Student: The target is a GYD family protein from Bradyrhizobium: MKYVLLGNLSPEWASRQSERIGKAKARLDNLGIKIESIHYTQGYYDFVDVIDAPNAEAVLAFSVWYSTQGLGRIQSMPAFDAKSFETAIKNAAG

The starting binder is this nanobody: QVQLVETGGGLVQAGGSLRLSCAASGNISRFDVLGWYRQAPGKQRELVAAITSNGGTIYADSVQGRFTISRDNAKNAVYLQMNSLTPEDTAVYFCNAFLILSGSLFGVADYWGQGTQVTVSS

Modelled complex:
Amino acid sequence: MKYVLLGNLSPEWASRQSERIGKAKARLDNLGIKIESIHYTQGYYDFVDVIDAPNAEAVLAFSVWYSTQGLGRIQSMPAFDAKSFETAIKNAAG
Amino acid sequence: QVQLVETGGGLVQAGGSLRLSCAASGNISRFDVLGWYRQAPGKQRELVAAITSNGGTIYADSVQGRFTISRDNAKNAVYLQMNSLTPEDTAVYFCNAFLILSGSLFGVADYWGQGTQVTVSS
């Protein structure tokens, strides 16, 4: 299942990209989460990732770990393709 | 496309040492993270050690102080020196190389080797 992650980097870790990525990659692999893309953004959020996770609990585990390690904070959003969204429109219409 | 080939596995007695090698078919200096993972029968694959592009290292708690990851960019190789081995270290060991793509190429490149068996007998 796809998720979009919106993240903020802690001031301590913002410039430590190689180390931060290494730690995060290892944790995601242990949780069975595959990274599809990583982008760094300018604005309120510092990065946007697209991931494929086995379930929402794995994404929660990653988000909690990220915060407890002091790397930053993550919001996660389930992501749906256009076909799934069209089905939701039809279901909402009743 | 990068291929990763692990060598150096085998049977060793407890307390012994092994050195695993991972030969890459391409330039390893471009990868953001290079690593060794292991998977014991009936268990999930877990991180053993990782080395970043700037030389930083990450170790699993269970191997800290006993294992050392290193790389040789000129030889396109990643190594895992394993000392003071115990039967708990018995697993298939996998090499991994990870790159965040740049420019008009979006996404990541995540390459895995086929693995090498390490068996530690008591």

Where do they meet?

Tutor: The site spans a helical stretch of the target, Ser18 to Asn30, and a strand, Ile35 to Tyr40. Target Lys25 lies against binder Phe98, hydrogen-bonds to binder Asn96 and forms a salt bridge with binder Asp110. Hydrophobic residues of the binder's CDR3 loop cover the strand. Numbering is sequential along each chain, without an antibody scheme. All structures and outcomes here are computed predictions, unverified by measurement.

Student: Is V33L/N54D/G56K/S104D likely to make the binder stickier?

Tutor: Yes, it is predicted to be stickier, and becomes the baseline. In CDR1, the longer Leu33 keeps valine's contacts with target Ile21 and Gly22 and also reaches Lys25. In CDR2, Asp54 takes over from Ser53 in hydrogen-bonding to target Ser18, which binder Lys56 only grazes. Binder Asp104 makes no lasting contact. Fuller packing on the helix may help, but no swap is tested alone.

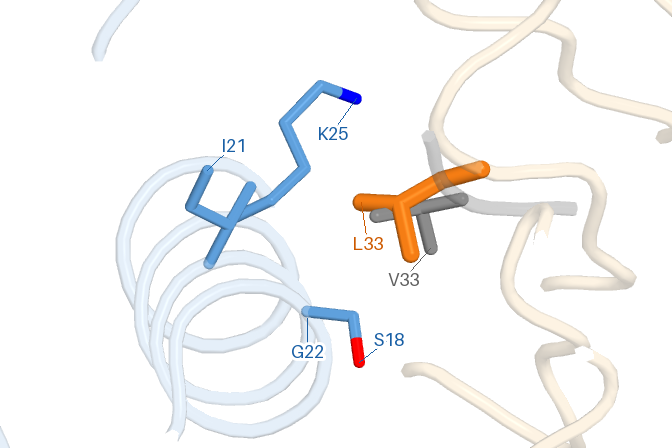
V33L beside target Ile21, Gly22 and Lys25, with the old side chain gray, the new one orange and the target's residues blue. Dashes in these pictures mark polar contacts in a single prediction; the text goes by what most predictions agree on, which may be fewer bonds.

Student: Before I order T52R/D110E, does it hurt binding?

Tutor: Yes, predicted binding suffers badly, and the variant cannot be placed reliably. In the baseline, Thr52 rests against target Ser18 and Asp110 pairs with target Lys25. Arginine may crowd the helix, or the longer glutamate may misplace its charge.

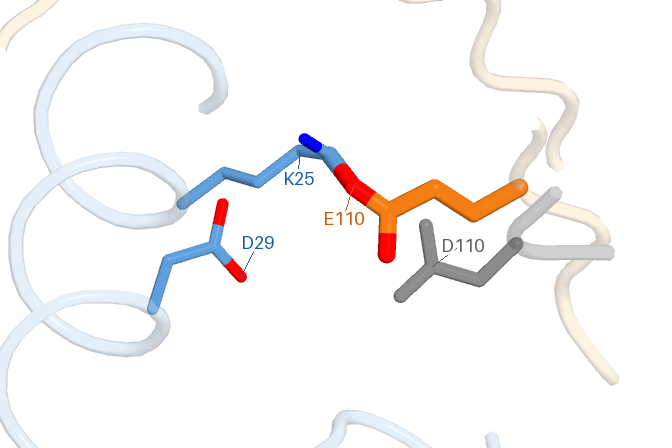
D110E with target Lys25 and Asp29.

Student: Does L33M/I58F/F98Y/D110S weaken binding?

Tutor: Yes, severely in the prediction, which gives no trustworthy structure. Serine lacks the charge that pairs with target Lys25, while methionine and tyrosine alter the nonpolar groups around that lysine. Phenylalanine adds bulk near target Gly22. Any of these could contribute.

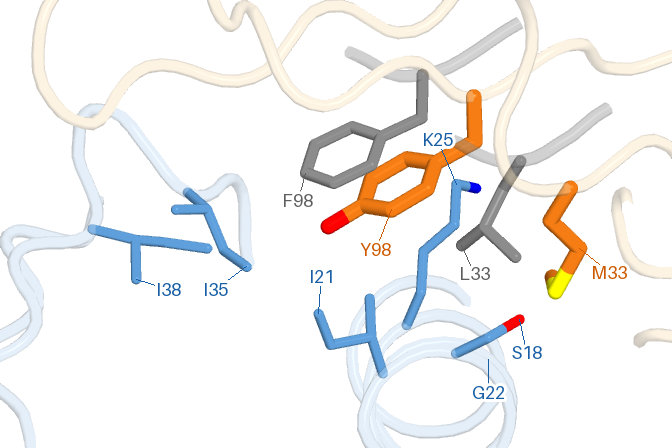
F98Y and L33M with target Ile21, Gly22, Lys25 and Ile35.

Student: Would F98W/I100W/V108L/D110F be stickier?

Tutor: No, it is expected to be far less sticky, with its placement uncertain. Binder Phe98, Ile100 and Val108 already cover target Ile35 and Ile38, so larger replacements may not fit together. The acidic partner of target Lys25 also goes.

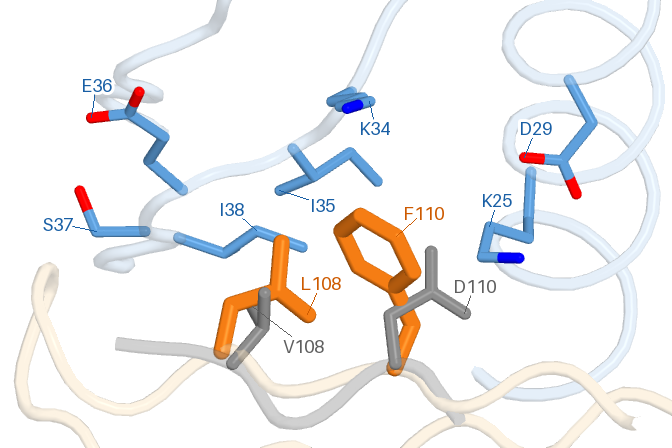
V108L and D110F laid onto the baseline's pose, near target Lys25, Asp29, Ile35 and Ile38.

Student: If I order T52K/D110N, does binding suffer?

Tutor: Yes, modelled binding suffers greatly, and the new contacts are unknown. Asparagine keeps roughly aspartate's shape but cannot form a salt bridge with target Lys25. That may matter, as may a long, positive lysine beside target Ser18.

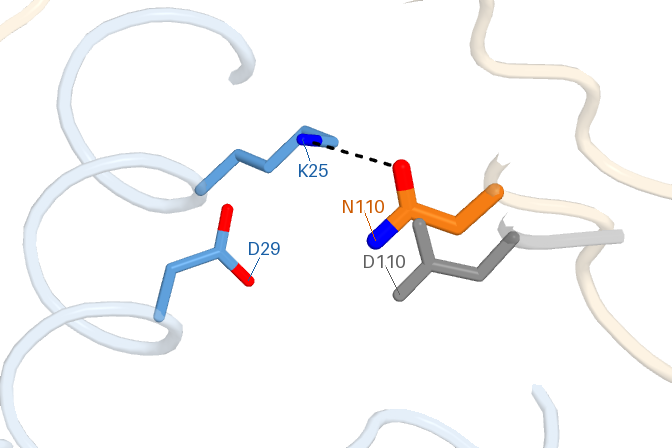
D110N with target Lys25 and Asp29.

Student: Does G107D/V108L weaken the grip?

Tutor: Yes, the predicted grip is much weaker. Binder Leu108 still lies along the strand, but loses valine's backbone hydrogen bond with target Glu36. Binder Asp107 gives up glycine's light touch on target Glu36 and Ser37. The larger residues may keep the loop from seating properly.

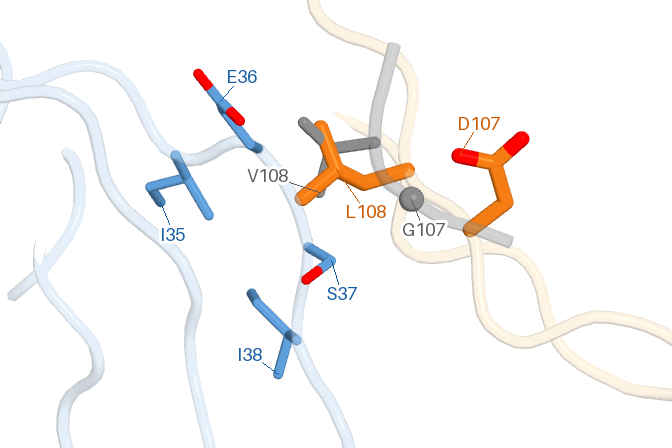
V108L and G107D along target Ile35 to Ile38.

Student: Is D54Y/N96D/F98Y/F106L likely to stick better?

Tutor: No, it is predicted to stick far worse, with no dependable arrangement. The swaps alter the hydrogen-bond partners of target Ser18 and Lys25 and the rings against target Ile35 and His39, too much at once to assign blame.

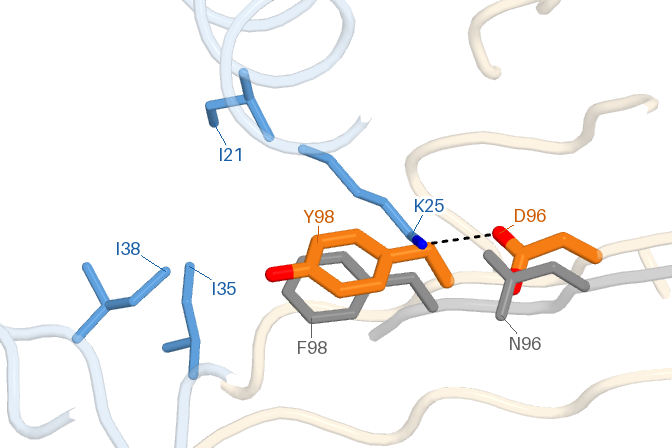
F98Y and N96D with target Ile21, Lys25 and Ile35.

Student: Before G107K/V108M goes on my order sheet, does it hurt?

Tutor: Yes, computed binding drops sharply, leaving the geometry unclear. Long, flexible side chains replace glycine and valine beside the target strand, again suggesting that this stretch needs compact residues.

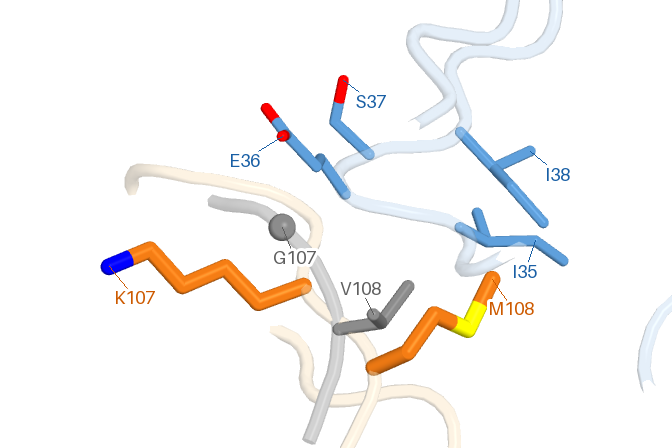
V108M and G107K along target Ile35 to Ile38.

Student: Does L33E/D110E weaken binding?

Tutor: Yes, a large loss is predicted, and no credible complex emerges. Acids near target Lys25 sound attractive, but binder Leu33 provides nonpolar contact with target Ile21, Gly22 and Lys25. Burying a charge there is probably costly, and lengthening binder Asp110 may strain its salt bridge.

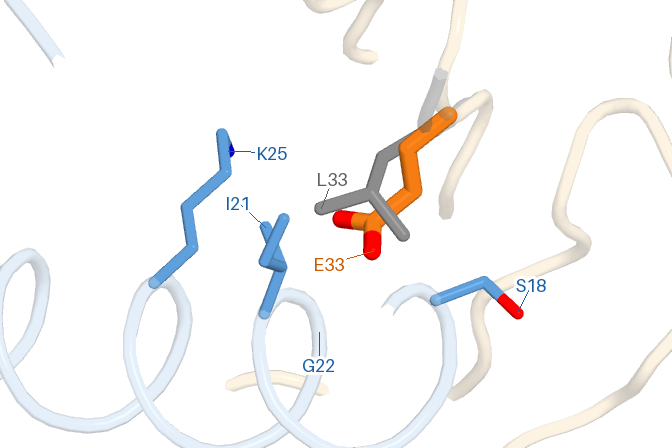
L33E with target Ile21, Gly22 and Lys25.

Student: Would I58V/F98Y/I100T/F106L make it stickier?

Tutor: No, it is expected to be much less sticky, without a reliable structure. Side chains shrink against target Gly22 and His39, and hydroxyls arrive near target Ile35 and Ile38, plausibly eroding the hydrophobic fit.

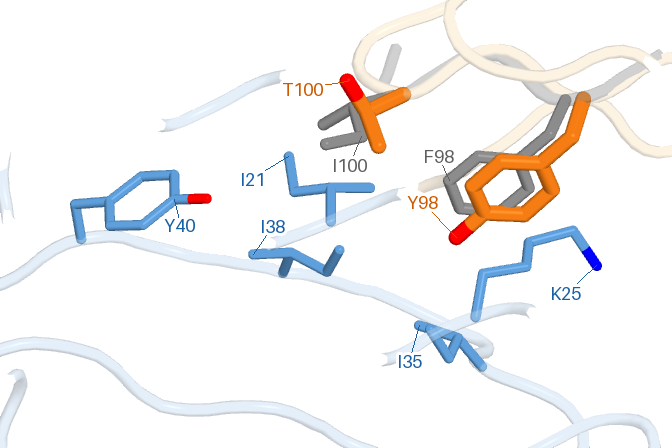
F98Y and I100T with target Ile21, Lys25, Ile35 and Ile38.

Student: Would ordering I58L/L99R cost me binding?

Tutor: No, it is predicted to help, and both swaps join the baseline. Binder Leu58 sits against target Gly22 as isoleucine does, while position 99 has no persistent target contact either way. The contacts don't explain the gain.

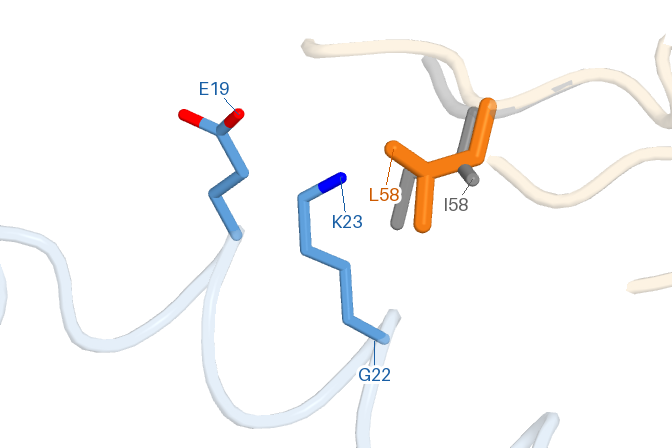
I58L with target Glu19, Gly22 and Lys23.

Student: Does I100V/F106L weaken binding?

Tutor: Yes, in the prediction it does. Binder Val100 still meets target Ile38, and binder Leu106 still meets target His39. Both are smaller, so they may bury less surface, and leucine offers the histidine no aromatic face.

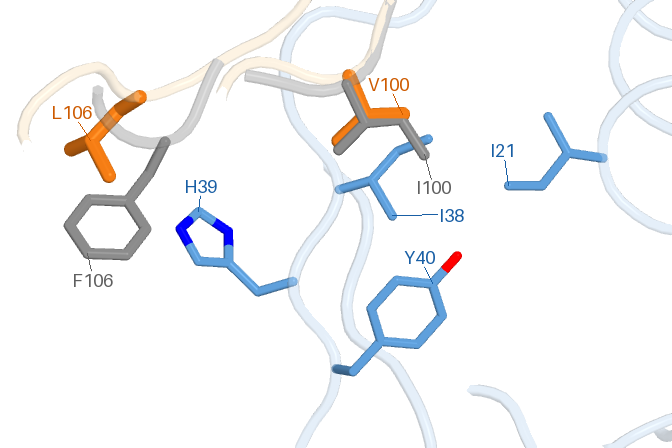
F106L and I100V with target Ile38 and His39.

Student: Is T52K/F106T likely to be stickier?

Tutor: No, it is modelled as far less sticky. Binder Lys52 only brushes target Ser18 and Glu19, forming no salt bridge, and binder Thr106 merely skims target His39. The hydrogen bond to target Ser18 and binder Leu58's contact with target Gly22 also disappear, so both ends of the site seem to loosen.

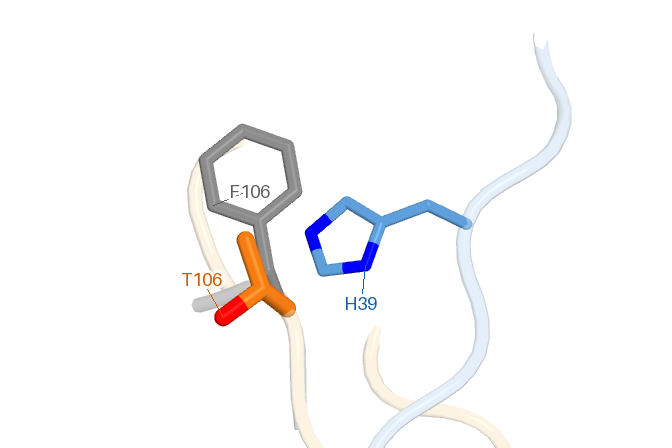
F106T beside target His39.

Student: Before I order L33R/F98G/G107A/V108I, does it harm binding?

Tutor: Yes, the predicted harm is large, and the binder's position is unresolved. Glycine removes the ring against target Lys25 and Ile35, while arginine brings like charge toward that lysine. The other swaps add bulk beside the strand, which may also contribute.

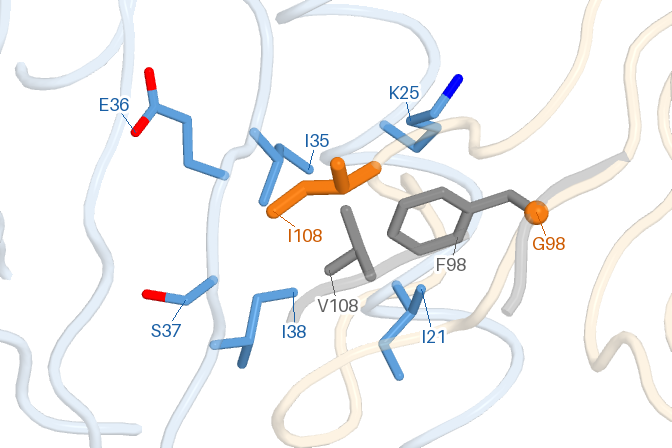
V108I and F98G laid onto the baseline's pose, near target Lys25, Ile35 and Ile38.

Student: Does I28T/V108T weaken binding?

Tutor: Yes, modelled binding is far weaker. Binder Thr108 gains hydrogen bonds to the backbone of target Ile35 and Glu36 but loses valine's contact with Ile38. Polar bonds may not repay lost hydrophobic packing, though the swap at binder position 28, off the interface, could also matter.

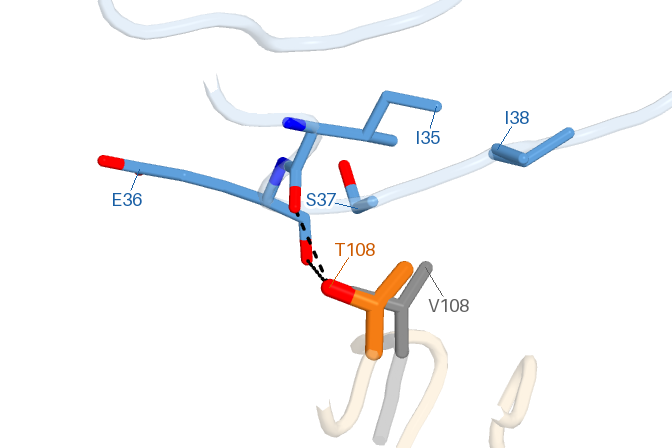
V108T along target Ile35 to Ile38.

Student: Would I28T/S102G stick better?

Tutor: No, it is predicted to be less sticky. Neither position holds a target contact before or after, and binder Phe106 even gains a backbone hydrogen bond with target Ile38. The contacts leave this loss unexplained.

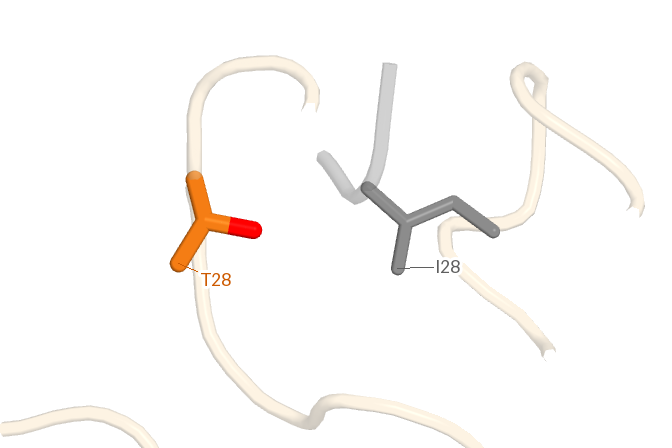
I28T, with the old binder laid onto the new pose and no target residue close enough to draw.

Student: If I order D54I/F98W, does binding suffer?

Tutor: Yes, computed binding suffers heavily. Binder Ile54 touches target Ser18 without aspartate's hydrogen bond. Binder Trp98 stays on target Lys25 but trades Ile35 for Ile21 and Ile38. The framework also loses contacts at target Ala26, Asp29 and Asn30, perhaps because the larger ring shifts the binder.

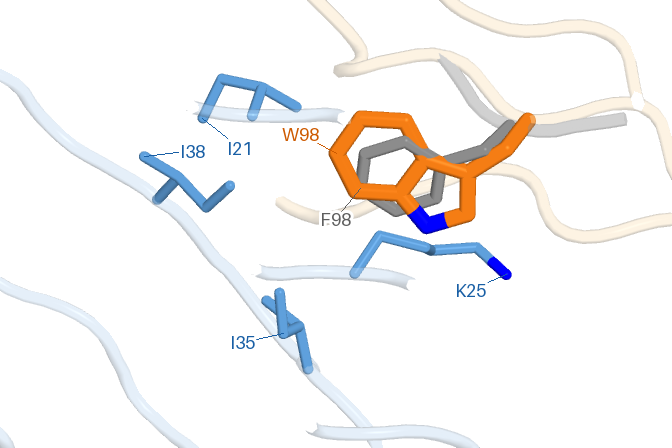
F98W with target Ile21, Lys25, Ile35 and Ile38.

Student: Does S102G/L105D weaken binding?

Tutor: No, it strengthens predicted binding and becomes the baseline. Neither position steadily touches the target, old or new, but binder Phe106 again gains the backbone hydrogen bond with target Ile38. Both S102G variants show this bond, so glycine may let the loop adjust. Their opposite outcomes suggest that L105D helps, I28T hurts, or both.

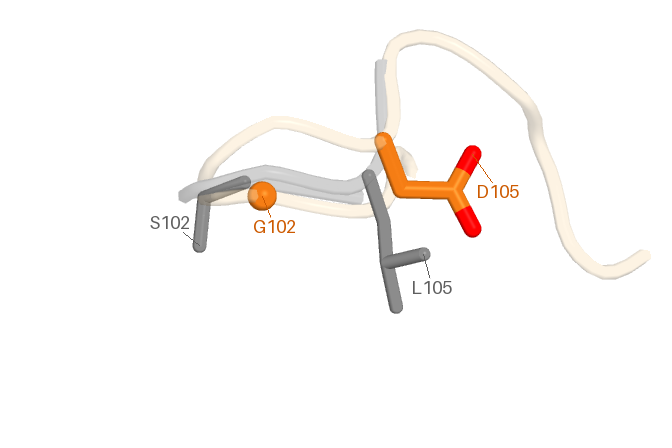
S102G and L105D, with no target residue close enough to draw.

Student: Is L33F/L58E likely to make it stickier?

Tutor: No, it is expected to be less sticky. Binder Phe33 keeps leucine's contacts with target Gly22 and Lys25. Binder Glu58 forms a salt bridge with target Lys23 but gives up packing against Gly22 and Lys23. That may be a poor trade, or the ring may fit less well.

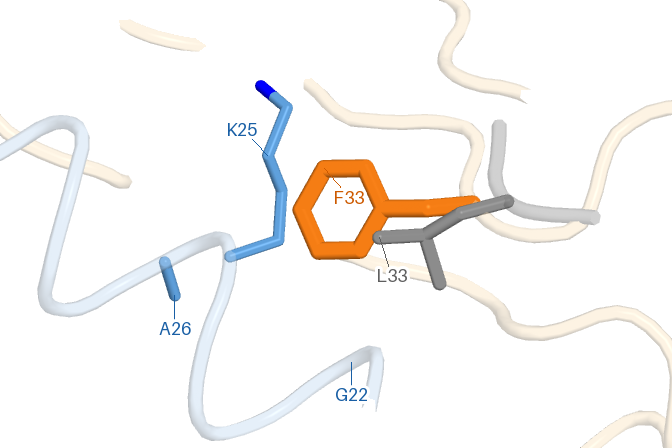
L33F with target Gly22, Lys25 and Ala26.

Student: Which design comes out best?

Tutor: The one carrying V33L/N54D/G56K/I58L/L99R/S102G/S104D/L105D, predicted to be far better than the start, with a confidently modelled interface: QVQLVETGGGLVQAGGSLRLSCAASGNISRFDLLGWYRQAPGKQRELVAAITSDGKTLYADSVQGRFTISRDNAKNAVYLQMNSLTPEDTAVYFCNAFRILGGDDFGVADYWGQGTQVTVSS

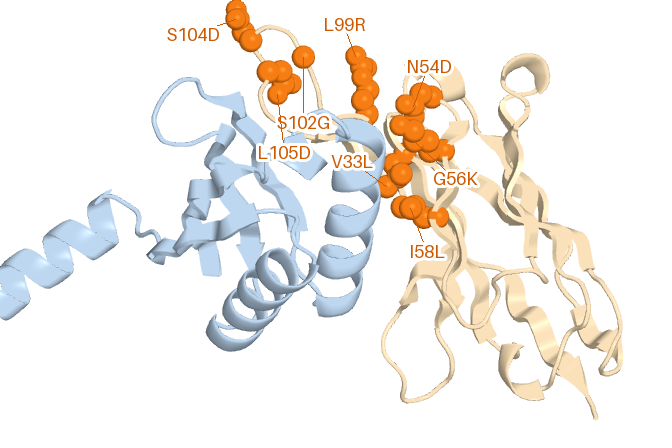
The final complex, with the target pale blue, the binder pale orange and side chains that differ from the start as orange spheres.

Student: So what does this target want from a binder?

Tutor: The predictions favor surrounding target Lys25 with nonpolar Leu33 and Phe98, a hydrogen bond from Asn96 and a salt bridge from Asp110. Although that aspartate sits near target Asp29, every variant replacing it fares far worse.

Along the helix, they favor small Thr52 and hydrogen-bonding Asp54 at target Ser18, and aliphatic Leu58 against target Gly22 and Lys23. The binder's framework residues Tyr37, Arg45, Leu47 and Trp112 hold the patch of target Ala26, Asp29 and Asn30.

On the strand, they favor branched, hydrophobic Ile100 and Val108 over the target's isoleucines, a neighboring Gly107, and aromatic Phe106 against target His39, its backbone bonded to target Ile38.

They disfavor extra bulk at binder positions 98, 107 and 108, charge at 33, long basic residues at 52, smaller residues at 100 and 106, and trading hydrophobic contact for polar bonds. Since every variant combines swaps, each of these preferences remains an inference.